# Fitting a minibinder to a Microbacterium nuclease

The binder covers a short helix and a neighbouring loop and strands on a nuclease from Microbacterium. Isoleucine, cysteine, methionine and valine give this surface a hydrophobic centre, while histidine, glutamate and arginines line its rim.

The target sequence: MSRTISSTVHPIQRCMASANPAAWWDGLVSRVDGAEVSIVLLNGETVLVRVVGPTVDIAAGEPVGYHPVAELLSASAILTTARVA

The starting minibinder, 93 residues long: NIPYNTPDYLGFIFEFDDEGFVIVRAVSGEPVRANVMELLRLLGVSPREFLEFFEEAEQLDSEDKEIVPIPREIGERLIPVIEELKRRAAAAQ

This is the structural model for those sequences.
């Protein structure tokens, strides 16, 4: 596959995110500790999510999106499942 | 074995798109196309709970991969929700 796409994201999650695009939280990765990813949102708040899908290559300072309804973490053109810790 | 109509489950067929719509029907029924979030709202099921049905279905080694076994309590609620969505779609025409 020429582009890495996480196969652990269910089509329902993509559908739910598309039905509610305004729910995305945008931010920057502040810290990565194993499966736990800390995100500083644009409003300055910090949210901690735990990646439950395949490990993605995420680095501090990287822009990310988190969809709390669909439980999607978007980073580096890859979607994976993550839940608020 | 695929549970179409058992004490524990009812079978449904779902098709999701990347535009936020779902086509849903009971195995023996006619489909409706609806916004997925409106379906969940009418069904009274959280997004997380809804995802769990499909995650559990993937664990079942089903011969008929199209049919999703929905717990009977939820499936019995889904039947009238599908009919309500059909009524709304008809009224919008």
């Amino acid at each position: 596959m020429s582009r890495t796409i996480s196969s652990t994201v269910h089509p329902i999650q993509r559908c739910m995110a598309s039905a509610n695009p305004a729910a995305w939280w945008d931010g920057l990765v502040s810290r990565v500790d194993g499966a736990e990813v800390s995100i500083v949102l644009l409003n300055g708040e910090t949210v901690l999510v735990r990646v439950v899908g395949p490990t993605v290559d995420i680095a501090a300072g990287e822009p990310v999106g988190y969809h709390p309804v669909a439980e999607l973490l978007s980073a580096s053109a890859i979607l994976t499942t993550a839940r608020v810790a | 074995n695929i549970p179409y109509n058992t004490p524990d489950y009812l079978g449904f067929i779902f098709e999701f798109d990347d535009e936020g719509f779902v086509i849903v029907r009971a195995v023996s029924g006619e489909p409706v196309r609806a916004n997925v979030m409106e379906l969940l709202r009418l069904l009274g099921v959280s997004p997380r709970e809804f995802l769990e049905f499909f995650e559990e279905a993937e664990q079942l080694d089903s011969e008929d991969k199209e049919i999703v076994p929905i717990p009977r309590e939820i499936g019995e609620r889904l039947i009238p929700v599908i009919e309500e969505l059909k009524r709304r779609a008809a009224a919008a025409q």

All structures and binding effects here are computed rather than measured, and may be mistaken. Each variant mutates the running best binder and is compared with it.

## 1. Asp18→Ser

Is Asp18→Ser favourable or unfavourable for binding? Neither; the prediction looks neutral. This binder loop residue gives up a salt bridge to target Arg14 but keeps its backbone hydrogen bond to target Ser18, which suggests the bridge adds little. The starting design remains the running best.

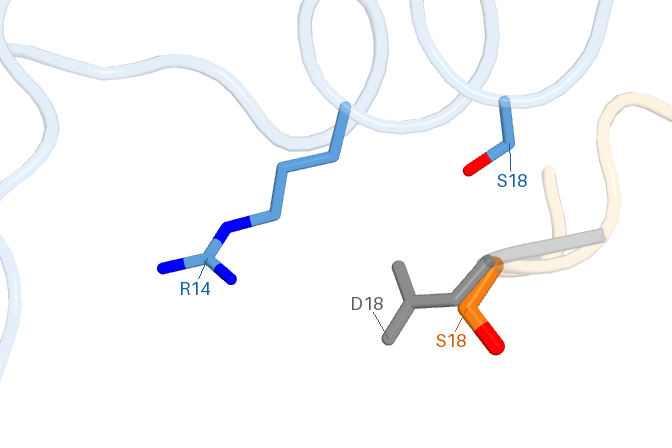
Asp18→Ser beside target Arg14 and Ser18, with the old side chain gray, the new one orange and target residues blue. In every panel, a dashed line is a polar contact in that particular model; the text follows the consensus of the predictions, so the two can differ.

## 2. Phe21→Met + Arg48→Tyr

Is Phe21→Met + Arg48→Tyr predicted to bind less well than the running best? Yes, weaker binding is expected. In the binder, strand residue Phe21 grazes target Cys15, and Arg48 on the second helix pairs with target Glu71. The variant cannot be placed reliably on the target. Losing the charge pair may matter, but either mutation could be responsible.

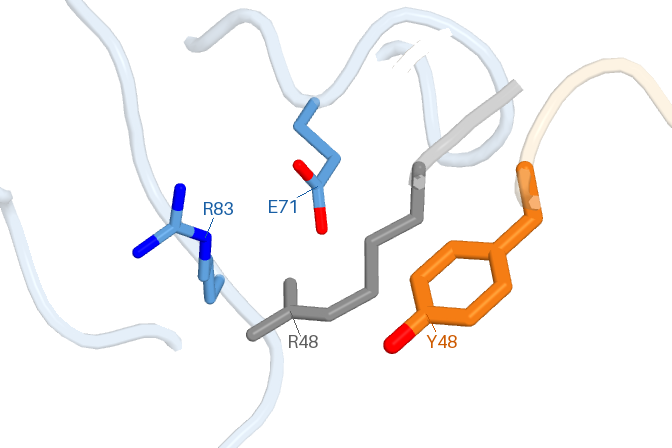
Arg48→Tyr with target Glu71 and Arg83.

## 3. Gly20→Asp

How does Gly20→Asp affect affinity? Predicted affinity decreases. Gly20, in the binder's second strand, lies just within reach of target Cys15, Ser18 and Ala19. With aspartate, no dependable binding arrangement emerges, perhaps because there is little room for a side chain.

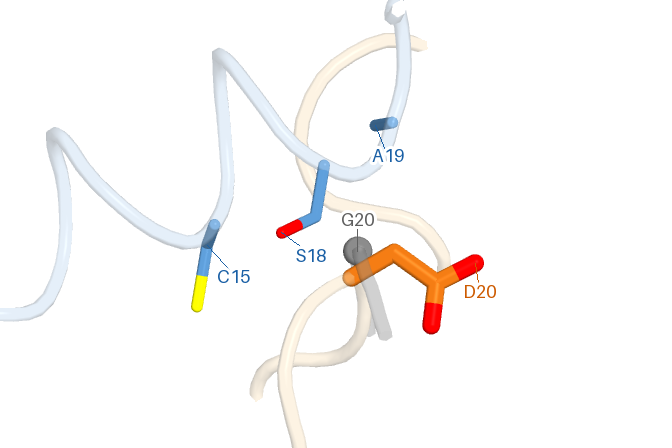
Gly20→Asp near target Cys15, Ser18 and Ala19.

## 4. Leu40→Ile + Glu63→Pro

Does Leu40→Ile + Glu63→Pro help or hinder binding? It is predicted to help, and becomes the running best. On the binder's first helix, residue 40 only brushes target Met16 before and after, while loop residue 63 makes no lasting target contact. Binder Pro47 loses contact with Met16. Proline might stiffen the loop, but the contacts do not explain the gain.

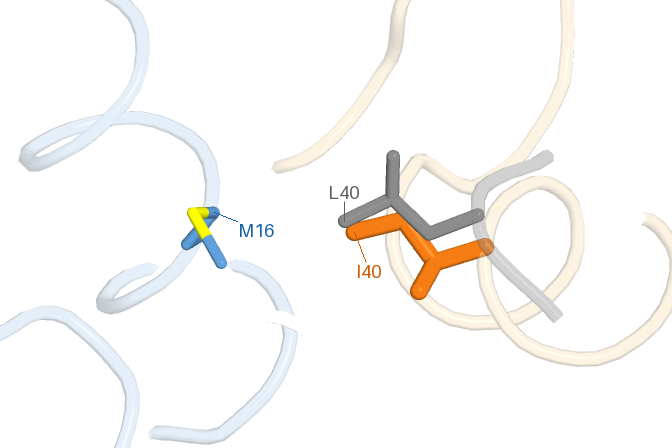
Leu40→Ile beside target Met16.

## 5. Met37→Trp

Is Met37→Trp predicted to weaken binding? Yes, weaker binding is expected. Met37, on the binder's first helix, nestles against target Met16, Ala19 and Val69. Tryptophan holds none of these contacts, although binder Phe16 gains one with target Pro11. The rigid ring probably cannot fit where flexible methionine does.

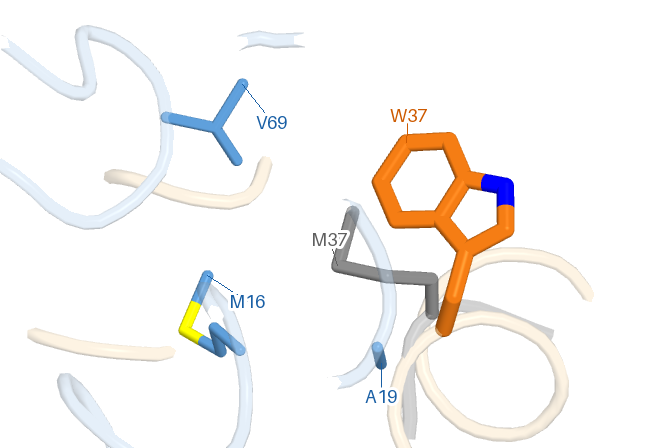
Met37→Trp with target Met16, Ala19 and Val69.

## 6. Pro47→Met + Leu51→Ile

What does Pro47→Met + Leu51→Ile do to affinity? Computed affinity falls. Both sit on the binder's second helix. Residue 47 keeps target Val69 and adds Met16; residue 51 keeps target Ile12 and Met16 and adds His10 and Gln13. Binder Ile40 also gains contact with Met16. The extra contacts leave the decline unexplained, though the original residues may suit the helix better.

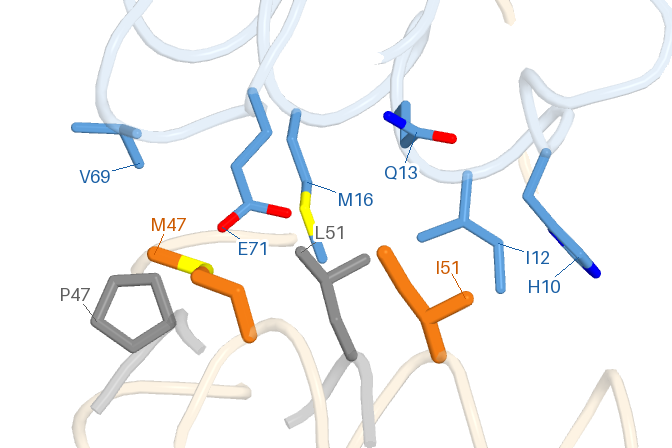
Pro47→Met + Leu51→Ile among target His10, Ile12, Gln13, Met16, Val69 and Glu71.

## 7. Arg48→Pro

Is Arg48→Pro favourable for binding? No, it is modelled as unfavourable. Arginine forms a salt bridge with target Glu71, which proline hardly reaches. Losing that bridge, and possibly straining the helix, seems to outweigh both relief from the like charge of target Arg83 and renewed contact between binder Pro47 and target Met16.

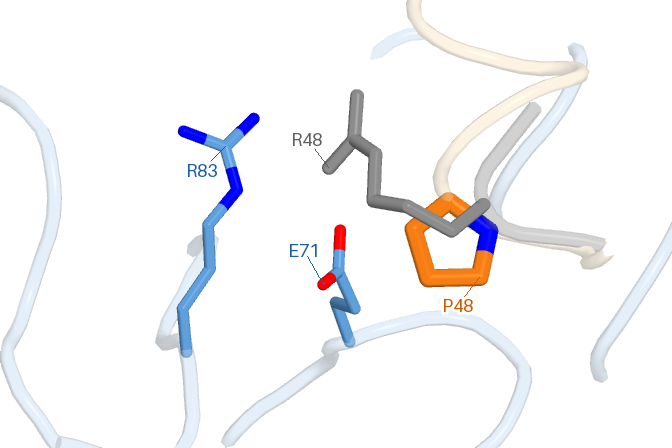
Arg48→Pro beside target Glu71 and Arg83.

## 8. Phe21→Asn

Would Phe21→Asn be expected to bind less well than the running best? No, comparable binding is predicted. The aromatic ring and the small polar amide each only skim target Cys15, so this binder side chain appears to contribute little to the interface. The mutation is not kept.

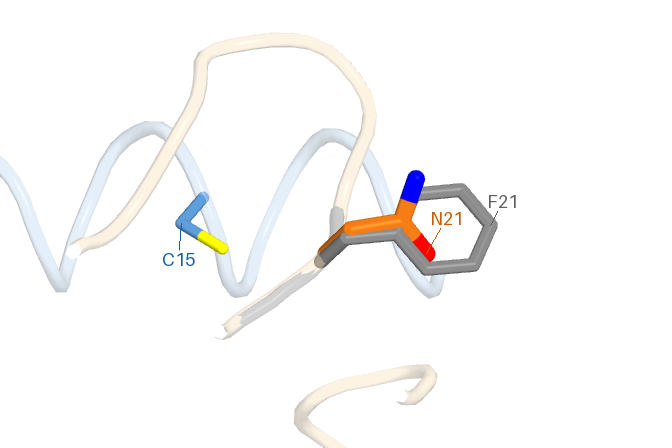
Phe21→Asn near target Cys15.

## 9. Val36→Leu + Leu51→Trp

How does affinity respond to Val36→Leu + Leu51→Trp? It is predicted to drop. On the binder's first helix, residue 36 still meets target Cys15 and Met16. Residue 51 keeps target Ile12 but trades Met16 for polar Gln13 and Glu71, and binder Met37 also loses Met16. Added bulk at either position may disturb packing around that central methionine.

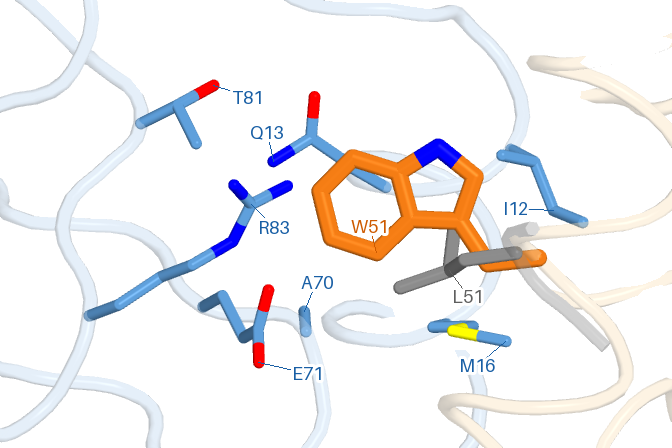
Leu51→Trp among target residues including Ile12, Gln13, Met16 and Glu71.

## 10. Gly20→Ile + Asn35→Val

Is Gly20→Ile + Asn35→Val favourable or unfavourable? Strongly unfavourable, by prediction. Both binder strand residues originally make glancing contact with target Ala19, and the variant has no trustworthy docked structure. Crowding at position 20 would fit both this result and Gly20→Asp, though the mutation at 35 may contribute.

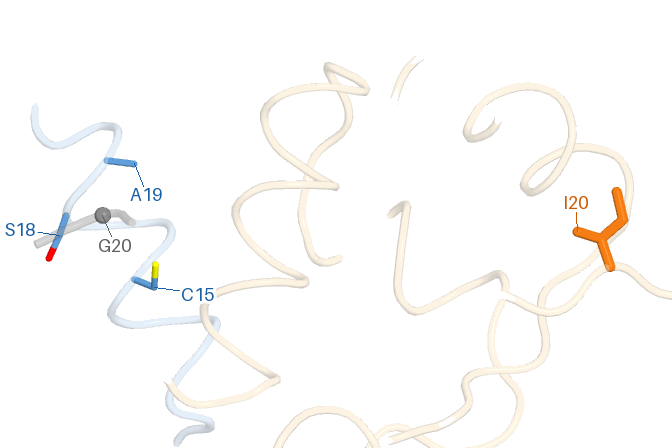
Gly20→Ile laid onto the earlier design's pose, with target Cys15, Ser18 and Ala19.

## 11. Glu19→Leu + Ile40→Leu

Is weaker binding expected from Glu19→Leu + Ile40→Leu? Yes, that is the prediction. Binder loop residue 19 stays at the fringe of target Ser18, as residue 40 does at target Met16. That methionine gains binder Pro47 but loses binder Leu51. The result is consistent with a preference for isoleucine at 40, but neither this variant nor variant 4 isolates it.

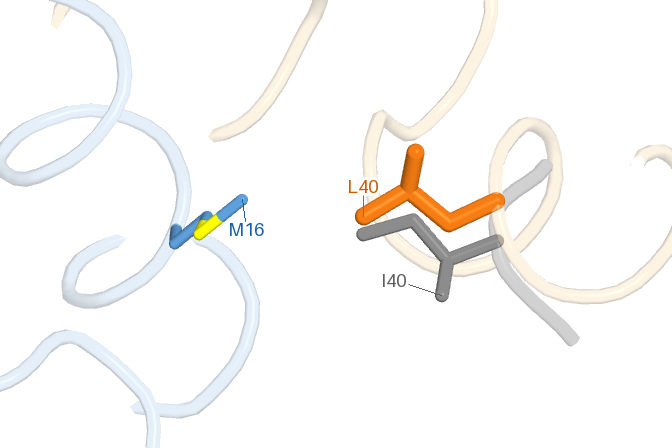
Ile40→Leu beside target Met16.

## 12. Met37→Ile

What effect does Met37→Ile have on affinity? No discernible one is predicted, and methionine stays. Isoleucine retains target Met16 and Ala19 but loses Val69. Meanwhile binder Pro47 picks up target Met16, and binder Leu51 exchanges it for target His10. Given the tryptophan result, position 37 seems to accept hydrophobic side chains of moderate size.

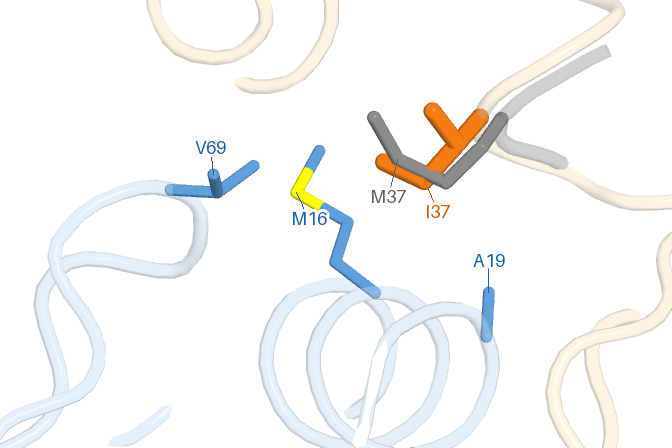
Met37→Ile with target Met16, Ala19 and Val69.

## 13. Glu66→Phe

Does Glu66→Phe work for or against binding? It is predicted to work for it, and joins the running best. Glutamate, on the binder's fourth strand, has no stable target contact, whereas phenylalanine rests against target His10 and Pro11, plausibly extending the buried surface.

Elsewhere, binder Asp64 forms a salt bridge with target Arg14, and binder Ile40 and Leu51 engage target Met16 and Glu71 respectively. Binder Glu58 loses its hydrogen bond to target His10.

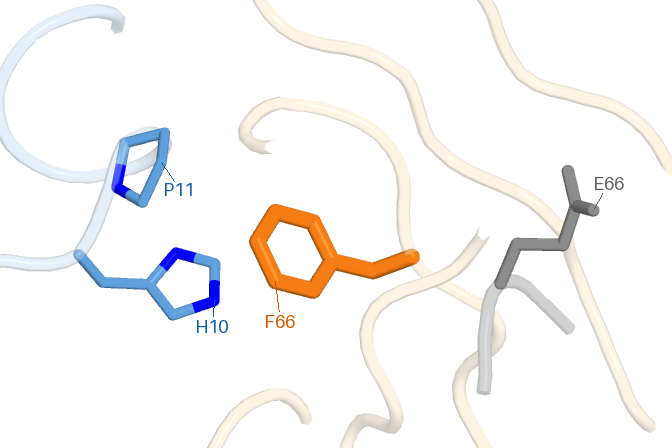
Glu66→Phe beside target His10 and Pro11.

## 14. Leu51→Val + Phe54→Tyr

Would Leu51→Val + Phe54→Tyr be expected to loosen the binder's hold? Yes, weaker binding is predicted. On the binder's second helix, valine keeps target Ile12 and Met16 but loses Glu71, while tyrosine adds target Pro11 to His10 and Ile12. The bridge from binder Asp64 to target Arg14 disappears. That loss, or valine's poorer fit to helices, could be responsible.

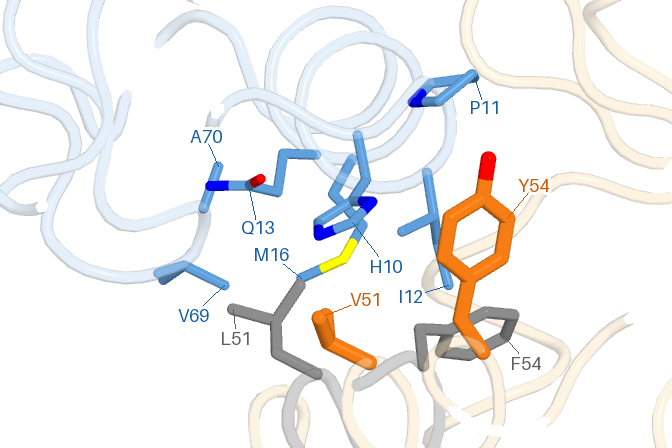
Leu51→Val + Phe54→Tyr among target residues including His10, Pro11, Ile12 and Met16.

## 15. Leu51→Tyr + Asp64→Asn

How does Leu51→Tyr + Asp64→Asn change affinity? Modelled affinity decreases. Tyrosine keeps target Ile12 but leaves Met16 and Glu71 for His10 and Gln13. In the binder loop, uncharged Asn64 touches target Pro11 instead of pairing with Arg14. Either the shifted packing or the missing salt bridge could account for the decline.

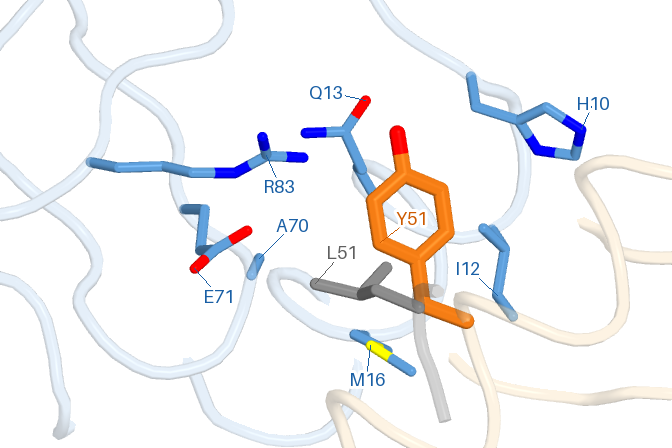
Leu51→Tyr among target residues including His10, Ile12, Gln13, Met16 and Glu71.

## 16. Phe16→Ala

Is Phe16→Ala favourable or unfavourable for binding? The prediction is favourable, and the mutation is carried forward. On the binder's first strand, alanine still contacts target Ile12 and Cys15 but gives up Pro11. Binder Phe50 gains target Met16, while binder Leu51 loses target Ile12. Removing the ring may let neighbouring side chains settle more comfortably around the target helix.

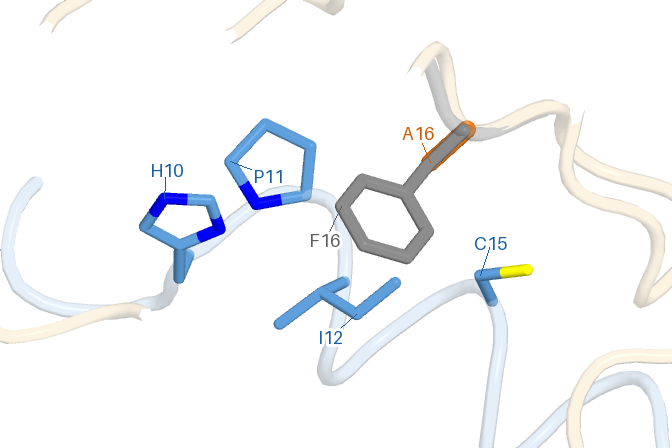
Phe16→Ala with target His10, Pro11, Ile12 and Cys15.

## 17. Arg48→Lys

Is Arg48→Lys predicted to bind less well than the running best? No, similar binding is expected, and arginine stays. Lysine loses arginine's packing against target Glu71 and Arg83 but preserves the salt bridge to Glu71, still close to Arg83's like charge. Positive charge seems to matter more here than exact shape.

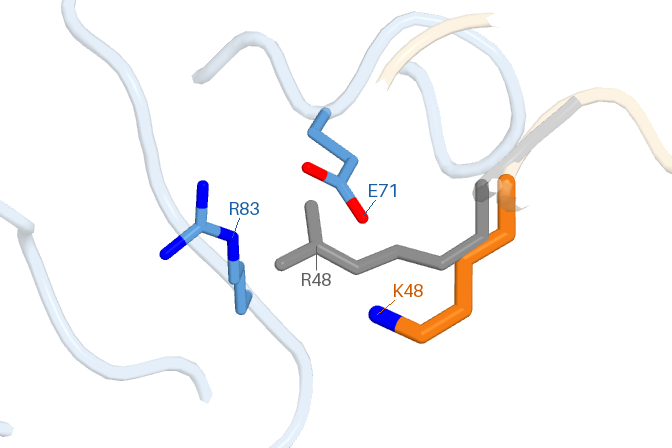
Arg48→Lys beside target Glu71 and Arg83.

## What this target wants from a binder

The overall best design carries Phe16→Ala + Leu40→Ile + Glu63→Pro + Glu66→Phe. It is predicted to bind far better than the start, with a confidently modelled interface.

Its sequence: NIPYNTPDYLGFIFEADDEGFVIVRAVSGEPVRANVMELIRLLGVSPREFLEFFEEAEQLDSPDKFIVPIPREIGERLIPVIEELKRRAAAAQ

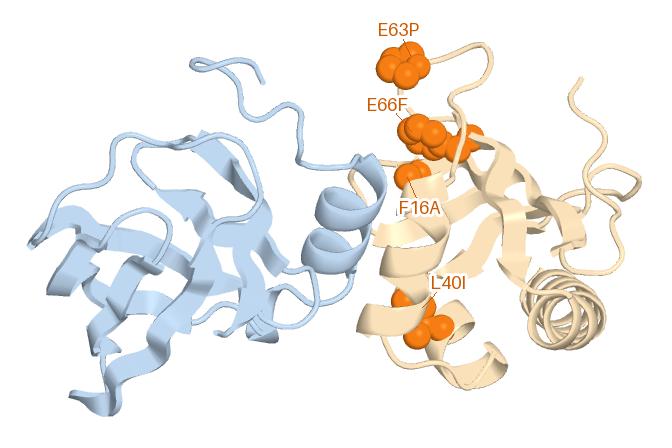
The final complex, with the target pale blue, the binder pale orange and side chains that differ from the start as orange spheres.

The predictions favour a fitted hydrophobic surface over target Ile12, Cys15, Met16 and Val69, supplied by binder Ala16, Val36, Met37, Ile40, Pro47, Phe50, Leu51 and Phe54. They prefer a small side chain at 16 and a medium hydrophobic one at 37. Leucine is the safest choice at 51, although every replacement comes paired with another mutation.

At the rim, they favour an aromatic ring at binder position 66 against target His10 and Pro11, and a positive charge at 48 facing target Glu71. The best design also pairs acidic binder Glu55 and Asp64 with target Arg83 and Arg14 respectively. Binder position 18 makes its backbone hydrogen bond as either aspartate or serine.

In the binder, the predictions argue against replacing Gly20, placing tryptophan at 37 or removing the charge at 48. Variants with large rings at 51 also fare worse: on this surface, fit appears to count for more than bulk.